# Side-chain changes in a nanobody designed against a RidA family protein

The starting design is a 119-residue nanobody (VHH), modelled against a RidA family protein from Bacteroidota with its three CDRs at the interface. All structures and effects on binding are computed from predicted models, and none is measured.

Target sequence, possibly one domain of the protein: MIRQIKQAALIAVCVLAAYSCNRQAPKAPAATAPEKPEYFLLRPELEKMYGYTQAVRVGNIVKIGGVISIDDKGNLTGKGDYGQQLVNVYASLEKVLKYYGCTFDDVVLENIYTTSMAELQKNAAYRQKIYTHHFPTGSWIGVKELGLPDAMVEIELEALISKEQ

Starting nanobody: QVQLVESGGGLVQAGGTLKLSCAASGSISSLEIMAWYRQAPGKQRELVASILRGGGTNYADSVKGRFTISKDNAENTLYLRMNSLKPEDTAVYYCKAPLYEDGRLLSYWGQGTQVTVSS

Predicted complex (target, then binder):
Amino acid sequence: MIRQIKQAALIAVCVLAAYSCNRQAPKAPAATAPEKPEYFLLRPELEKMYGYTQAVRVGNIVKIGGVISIDDKGNLTGKGDYGQQLVNVYASLEKVLKYYGCTFDDVVLENIYTTSMAELQKNAAYRQKIYTHHFPTGSWIGVKELGLPDAMVEIELEALISKEQ
Amino acid sequence: QVQLVESGGGLVQAGGTLKLSCAASGSISSLEIMAWYRQAPGKQRELVASILRGGGTNYADSVKGRFTISKDNAENTLYLRMNSLKPEDTAVYYCKAPLYEDGRLLSYWGQGTQVTVSS
């Protein structure tokens, strides 16, 4: 009798407490305009011809597709020179980030595709000049080839816009 | 190197069909991409369609669903089939064959063929 009364009272208290603890309504989603993608063509003639877009912003996220060491006419730059290709790739990535009002400090993901892991490791110290506060998450991936015969490194990024502008 | 000659242009009524050809002086089977461009009077040259060596195609929004790019490697010829033609399609149409040589993108262009679409 005493054990059954204590069990019933405990169950009733737990149900009321659980109900009271769960009465806090979820925050209603704010009615906002749909986020439209803002596309950016770094090299419009090449990108239109090959059928890709260099970057897109959706909300606070910027996604940058893979960049290789080419000039605005599509000529490979830094042929046979991994270090120079790496410098040129980061210079192109910086142009894309600047279009969206970002810097490398806003980068949260970096994937590097390389035809030589040994060359990437030899040249990786350059990234300390790029990421002066935090290194992003990401991967280093060895590949047999990239989209151009003499391209040695390709880098894609994601950035998070820290200021809501 | 590569010489490109366009043909098949002409005067056509709105809603009509034309098929453009681009004959190449050499093999096109190894070209990574070929493309059609057009230039309307007073406008800059614009991409119409492109085709990759593997067959993947890309189209300008203004021509999607109306135009079809294709190629015949045995005949070394690039094609553009243009259906449901509009007066806005009036332009000189150019064939382009970009080729990478020693890390440089060399672009070979045809002389162009006039397409005129009357209302």
């Amino acid at each position: 009798m005493i054990r059954q009364i204590k069990q019933a009272a405990l169950i009733a208290v737990c149900v009321l407490a659980a109900y009271s603890c769960n009465r806090q309504a979820p925050k209603a989603p704010a009615a906002t305009a749909p986020e439209k993608p803002e596309y950016f063509l770094l090299r419009p003639e090449l990108e239109k011809m090959y059928g890709y877009t260099q970057a897109v912003r959706v909300g606070n996220i910027v996604k940058i597709g893979g960049v290789i060491s080419i000039d605005d006419k599509g000529n490979l730059t830094g042929k046979g020179d991994y270090g120079q290709q790496l410098v040129n790739v980061y210079a192109s990535l910086e142009k894309v980030l600047k279009y969206y009002g970002c810097t490398f400090d806003d980068v949260v993901l970096e994937n590097i595709y390389t035809t030589s892991m040994a060359e990437l490791q030899k040249n990786a110290a350059y990234r300390q000049k790029i990421y002066t506060h935090h290194f992003p998450t990401g991967s280093w991936i060895g590949v047999k080839e990239l989209g151009l015969p003499d391209a040695m490194v390709e880098i894609e990024l994601e950035a998070l816009i820290s200021k809501e502008q | 190197q590569v010489q490109l000659v366009e043909s098949g242009g002409g005067l056509v009524q709105a809603g009509g069909t034309l098929k453009l050809s681009c004959a190449a002086s050499g093999s096109i089977s190894s070209l990574e991409i070929m493309a059609w461009y057009r230039q309307a009077p007073g406008k800059q040259r614009e991409l119409v369609a492109s085709i990759l060596r593997g067959g993947g195609t890309n189209y300008a929004d203004s021509v999607k669903g109306r135009f079809t790019i294709s190629k015949d490697n045995a005949e070394n010829t690039l094609y553009l089939r243009m259906n449901s033609l509009k007066p806005e399609d009036t332009a000189v149409y150019y064939c382009k064959a970009p080729l990478y040589e020693d890390g440089r993108l060399l672009s070979y262009w045809g002389q162009g063929t006039q397409v005129t679409v009357s209302s």

Numbering is sequential along each chain and follows no antibody scheme.

The nanobody meets a helix and nearby loops of the target. At the helix, binder Ile33 packs against Met49 and Tyr50, while binder Ser50 and Asn58 hydrogen-bond to the backbones of Met49 and Lys48, respectively. Binder Lys96 and Pro98 also rest on Met49, and Lys96 forms a salt bridge with target Glu45.

The rest of CDR3 reaches the loops. Tyr100 lies against target Leu148, Gly103 makes a backbone-to-backbone hydrogen bond with target Leu76, and Leu105 covers target Gly74 while its backbone bonds to target Asn75.

Each variant is built from and compared with the incumbent, the best design so far.

## 1. D102Y and R104N

With D102Y and R104N in CDR3, the nanobody is far less likely to bind, by the model. Binder Asp102 and Arg104 only graze target Lys79 and Asn75, respectively, yet the variant has no reliable pose. Such light contacts do not explain the loss, although removing two charges could alter the loop's shape or electrostatics.

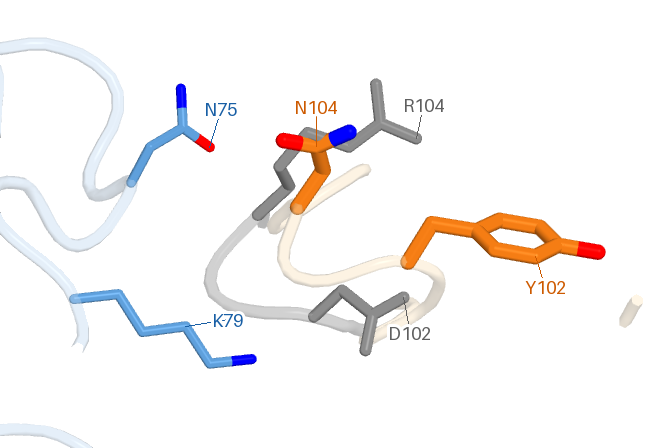
D102Y and R104N overlaid on the earlier pose, with old side chains gray, new ones orange and target Asn75 and Lys79 blue. Throughout, dashed lines are the polar contacts of just the one model drawn; the discussion ignores those that don't recur across predictions.

## 2. E32D and I33L

The CDR1 changes E32D and I33L are predicted to improve binding. Neither acid at binder position 32 holds a steady target contact, and Leu33 packs on target Met49 and Tyr50 as isoleucine did.

The pose shifts, however. Binder Tyr100 now hydrogen-bonds to the backbone of target Gly74, and binder Asp102 forms a salt bridge with target Lys79. This reseating may underlie the gain, but neither change can be credited alone. The variant becomes the incumbent.

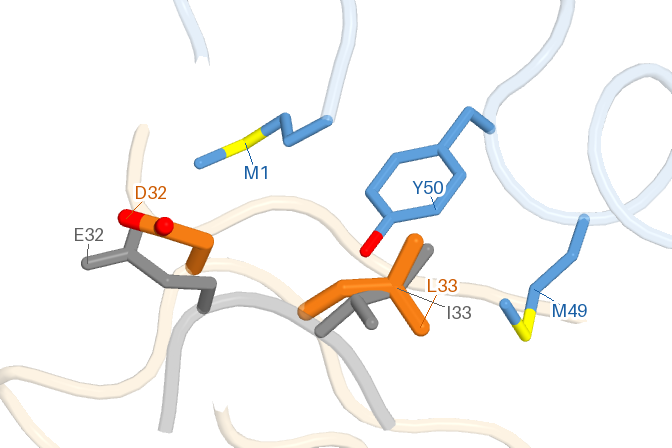
I33L and E32D with target Met1, Met49 and Tyr50.

## 3. K96R and Y100W

Predicted affinity is essentially unchanged by K96R and Y100W. Binder Arg96 keeps the positive charge and rests on target Met49 as lysine did. Binder Trp100 retains the contact with target Leu148 and the hydrogen bond to Gly74, and its larger ring also reaches target Tyr50. The extra packing brings no net advantage to the pair, so the incumbent stays.

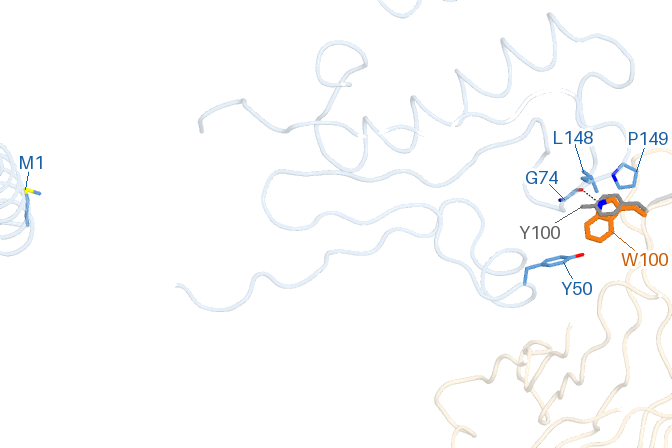
Y100W with target Met1, Tyr50, Gly74, Leu148 and Pro149.

## 4. G103T

G103T is predicted to impair binding severely. Binder Gly103 pairs its backbone with that of target Leu76, whereas the threonine variant cannot be placed with confidence. Threonine adds a branched side chain and restricts the backbone, which this incumbent's CDR3 arrangement may not accommodate.

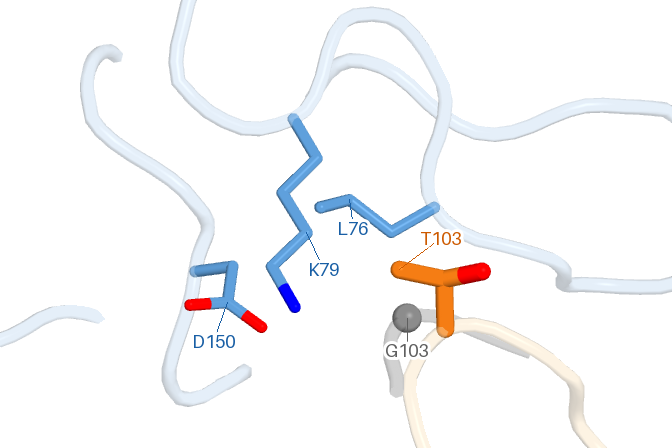
G103T with target Leu76, Lys79 and Asp150.

## 5. N58D and D102S

Combining N58D in CDR2 with D102S in CDR3 gives much lower predicted affinity and no dependable pose. Binder Asn58 only brushes target residues Lys48 to Gly51, but Asp102 supplies the salt bridge to target Lys79, which neutral serine cannot form. Losing that pairing is a plausible cause, though the new charge at binder position 58 may contribute.

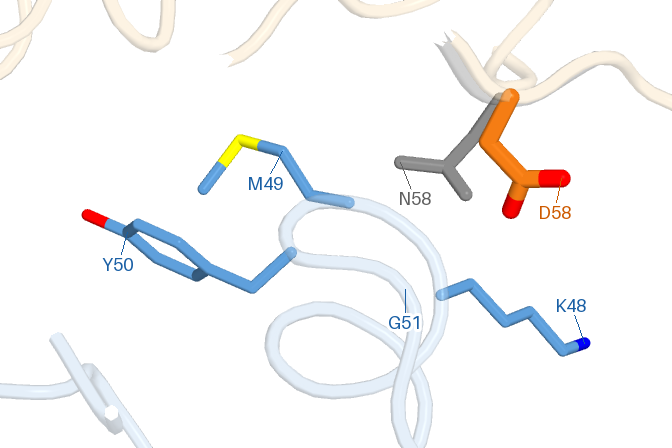
N58D overlaid on the earlier pose, with target Lys48, Met49, Tyr50 and Gly51.

## 6. L33I and S50I

The model finds binding far less likely after L33I and S50I, and settles on no clear pose. Isoleucine at binder position 33 already packed on target Met49 and Tyr50 in the starting design, so suspicion falls more on S50I. It replaces the small serine that hydrogen-bonds to the Met49 backbone with a bulky group lacking a hydroxyl, but it is not tested alone.

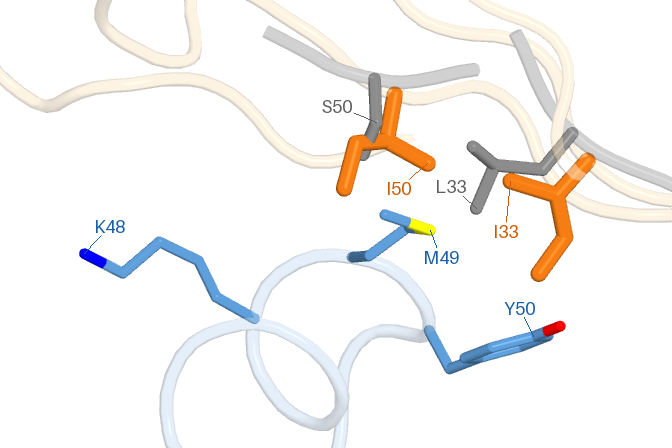
L33I and S50I with target Lys48, Met49 and Tyr50.

## 7. D32A and Y100K

Predicted affinity falls sharply with D32A and Y100K. Binder Asp32 has no lasting target contact, while Tyr100 both packs on target Leu148 and bonds to the Gly74 backbone. A flexible, charged lysine is probably a poor substitute for that ring, although alanine could also disturb CDR1. The variant's pose is too uncertain to tell these effects apart.

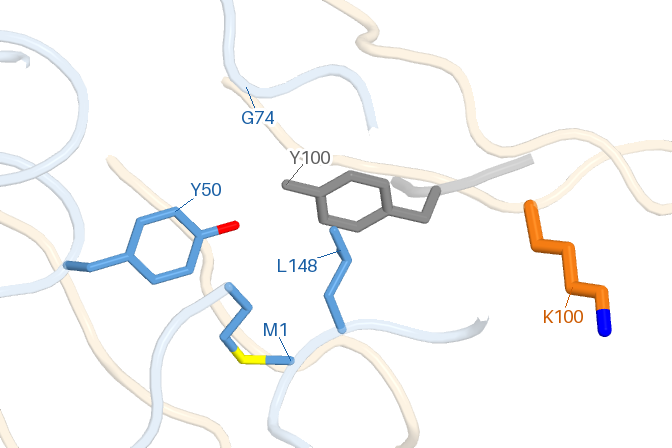
Y100K overlaid on the earlier pose, with target Met1, Tyr50, Gly74 and Leu148.

## 8. R104K

R104K leaves the nanobody about as likely to bind, by the model. Arginine and lysine both make only glancing contact with target Asn75. This peripheral binder position appears to accept either long, positive side chain, and the incumbent keeps Arg104.

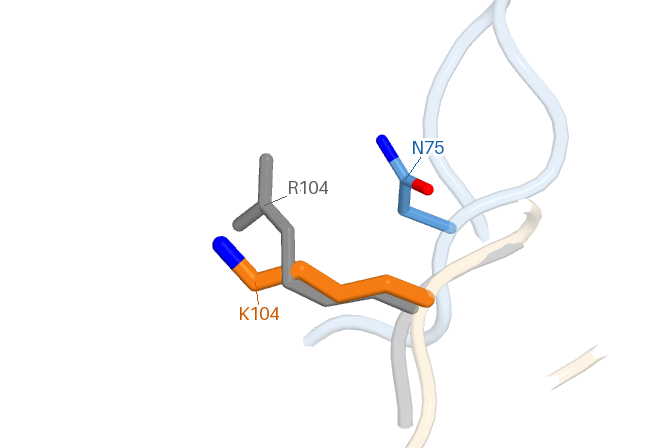
R104K with target Asn75.

## 9. L33M and K96W

Together, L33M and K96W are predicted to impair binding greatly, leaving no trustworthy pose. Binder Leu33 and Lys96 both pack on target Met49, with Leu33 also meeting Tyr50. A longer methionine and a broad tryptophan may crowd this shared site, and K96W also removes a positive charge.

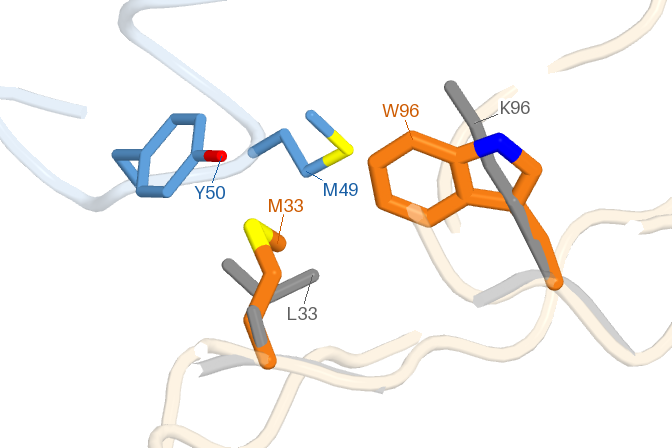
L33M and K96W overlaid on the earlier pose, with target Met49 and Tyr50.

## 10. D102G and L105Y

A variant carrying D102G and L105Y is much less likely to bind, by the model, and its placement is uncertain. Glycine forfeits the salt bridge to target Lys79 and may loosen CDR3. Tyrosine puts a larger ring where binder Leu105 lies on target Gly74 and bonds through its backbone to Asn75. Either could unseat the loop.

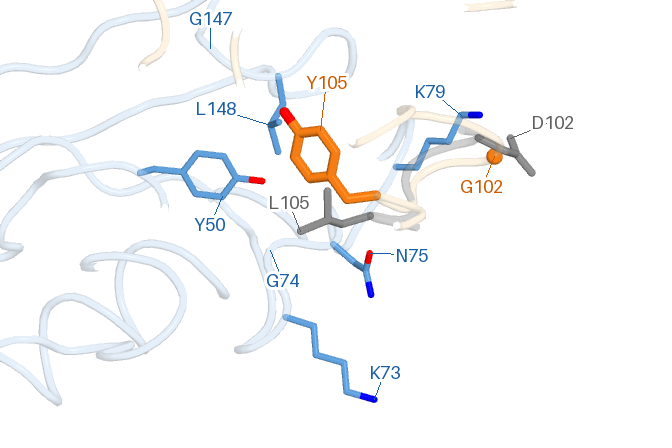
L105Y and D102G with target Tyr50, Lys73, Gly74, Asn75, Lys79, Gly147 and Leu148.

## 11. G103S

With G103S alone, predicted affinity is far lower and no firm pose emerges. Serine could in principle keep the backbone hydrogen bond to target Leu76, so that contact does not explain the result. As with threonine, this incumbent seems to cope poorly with a side chain at binder position 103.

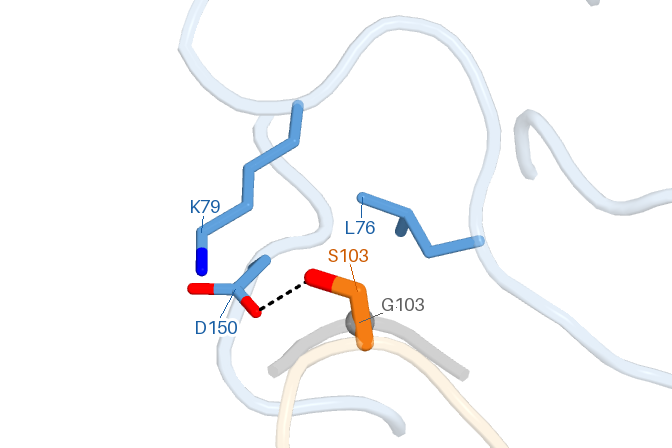
G103S with target Leu76, Lys79 and Asp150.

## 12. L33F and L105T

L33F and L105T are predicted to impair binding heavily, and the model cannot position the variant reliably. Phenylalanine may be too large where binder Leu33 meets target Met49 and Tyr50. Threonine is shorter and more polar than binder Leu105 and may cover target Gly74 less well. Their separate effects are unknown.

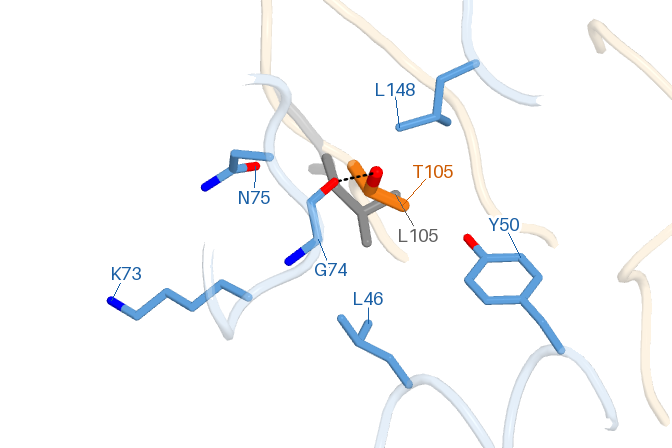
L105T with target Leu46, Tyr50, Lys73, Gly74, Asn75 and Leu148.

## 13. D32E and Y100F

The conservative pair D32E and Y100F makes binding far less likely, by the model, with no well-defined pose. Phenylalanine keeps a ring for target Leu148 but lacks the hydroxyl with which binder Tyr100 can bond to the Gly74 backbone. That loss may matter, but D32E also undoes half of variant 2, so the cause is unresolved.

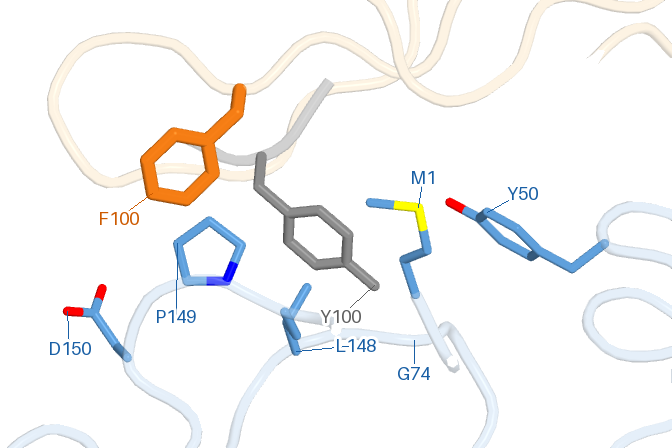
Y100F overlaid on the earlier pose, with target Met1, Tyr50, Gly74, Leu148, Pro149 and Asp150.

## 14. D102E and G103P

Predicted affinity drops steeply with D102E and G103P, and the pose becomes unreliable. Glutamate keeps the charge that pairs with target Lys79, though on a longer side chain. Proline constrains the backbone and removes its amide hydrogen just where the binder pairs with target Leu76. It is the likelier cause, but is not isolated here.

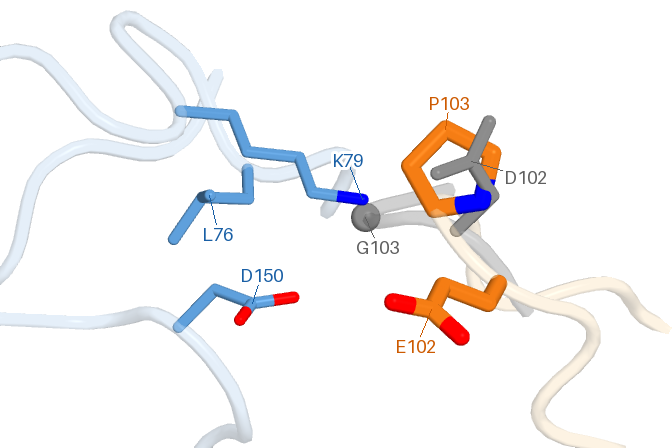
G103P and D102E overlaid on the earlier pose, with target Leu76, Lys79 and Asp150.

## 15. P98L

P98L is predicted to improve binding substantially. Binder Pro98 packs only on target Met49, whereas leucine reaches Tyr50 as well. Packing also grows elsewhere, with binder Leu47 and Ser50 settling against Met49 and binder Leu52 against Tyr50.

This single change seems to seat the nanobody more closely around the helix's hydrophobic side chains, perhaps helped by the release of proline's backbone constraint. The variant becomes the incumbent.

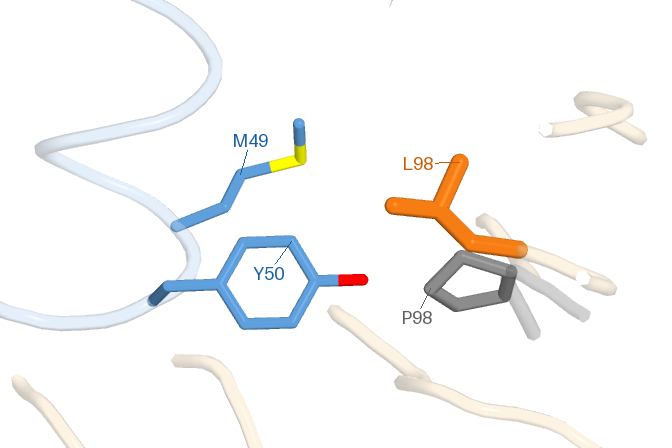
P98L with target Met49 and Tyr50.

## 16. L52S and K96L

After L52S and K96L, predicted affinity is much lower and no convincing pose remains. Serine gives up the hydrophobic side chain that binder Leu52 lays on target Tyr50. Leucine at binder position 96 could still pack on target Met49, but cannot pair with Glu45 as lysine did in the starting design. Either loss could be responsible.

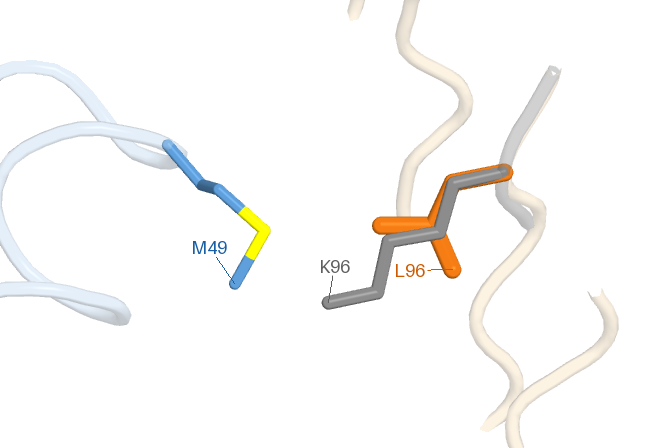
K96L overlaid on the earlier pose, with target Met49.

## 17. L33V and G103T

With L33V and G103T, the nanobody is more likely to bind, by the model. Binder Val33 still packs on target Met49 and Tyr50. Binder Thr103 keeps the backbone hydrogen bond to target Leu76 and adds packing against Leu76 and Lys79.

Other contacts rearrange. Binder Tyr100 regains its bond to the target Gly74 backbone but leaves Pro149, binder Leu98 leaves target Tyr50, and binder Asn58 loses a bond to the Met49 backbone. Binder Asp102 also comes near the like-charged target Asp150.

The same G103T was strongly unfavorable in variant 4, so its effect depends on context. Leu98, the smaller Val33 or both may let CDR3 sit so that threonine fits. Both changes pass into the new incumbent.

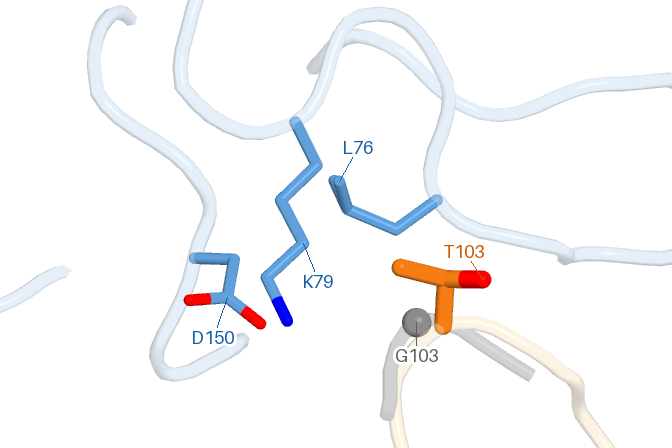
G103T with target Leu76, Lys79 and Asp150.

## 18. Y100W

On its own, Y100W is predicted to impair binding. Tryptophan still packs on target Leu148 but loses both the packing and the hydrogen bond that tyrosine makes with target Gly74. Binder Leu98 recovers its contact with target Tyr50, evidently without compensating. In variant 3, tryptophan kept the Gly74 bond and the outcome was neutral, which suggests that this bond matters. Tyr100 stays.

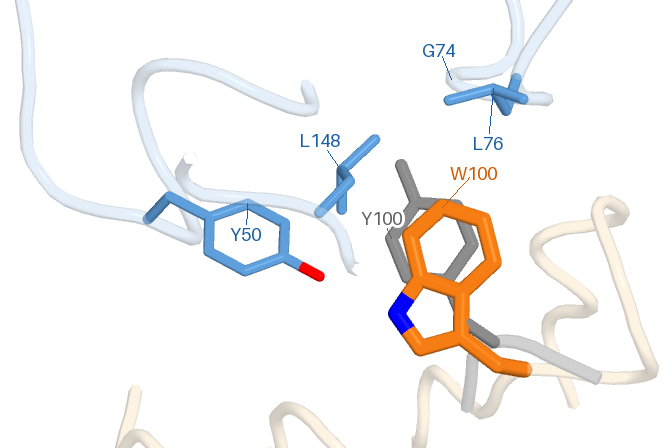
Y100W with target Tyr50, Gly74, Leu76 and Leu148.

## Final design

The best design is variant 17, which differs from the start by E32D, I33V, P98L and G103T. Its predicted affinity is far higher, and its interface is modelled with confidence.

Final nanobody: QVQLVESGGGLVQAGGTLKLSCAASGSISSLDVMAWYRQAPGKQRELVASILRGGGTNYADSVKGRFTISKDNAENTLYLRMNSLKPEDTAVYYCKALLYEDTRLLSYWGQGTQVTVSS

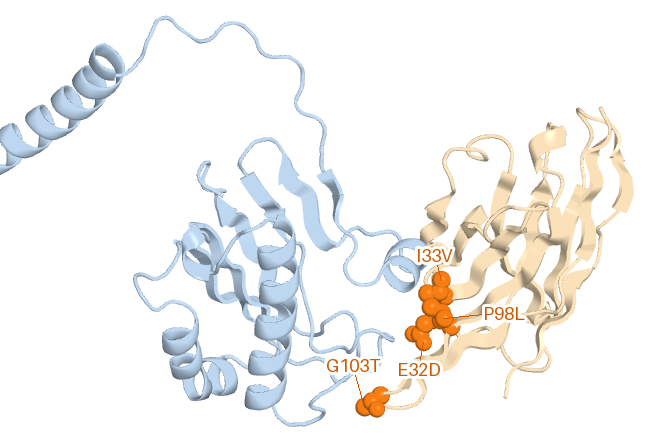
The final complex, with the target pale blue, the binder pale orange and side chains that differ from the start as orange spheres.

## What the predictions favor for this target

At the helix, the predictions favor close hydrophobic packing around target Met49 and Tyr50. Binder Val33, Leu98 and the framework residues Tyr37 and Leu47 surround Met49, while Val33 and Leu52 meet Tyr50. Leucine at position 98 gives the clearest gain from a single change. Alongside this packing, a small Ser50 on the binder bonds to the Met49 backbone, and a long, positive Lys96 pairs with target Glu45.

At the loops, they favor binder Tyr100 bridging target Gly74 and Leu148, Asp102 pairing with target Lys79, and Leu105 covering Gly74. CDR3 backbone bonds to target Asn75 and Leu76 complete the site. Threonine at binder position 103 is favored only in the design that also has Val33 and Leu98, and glycine is preferred in the earlier setting.

The predictions argue against extra bulk at binder positions 33, 50 and 96, loss of charge at 96 or 102, proline at 103, and replacement of Leu52, Tyr100 or Leu105. Most of these cautions come from paired changes, so they apply more firmly to the combinations tested than to any one residue.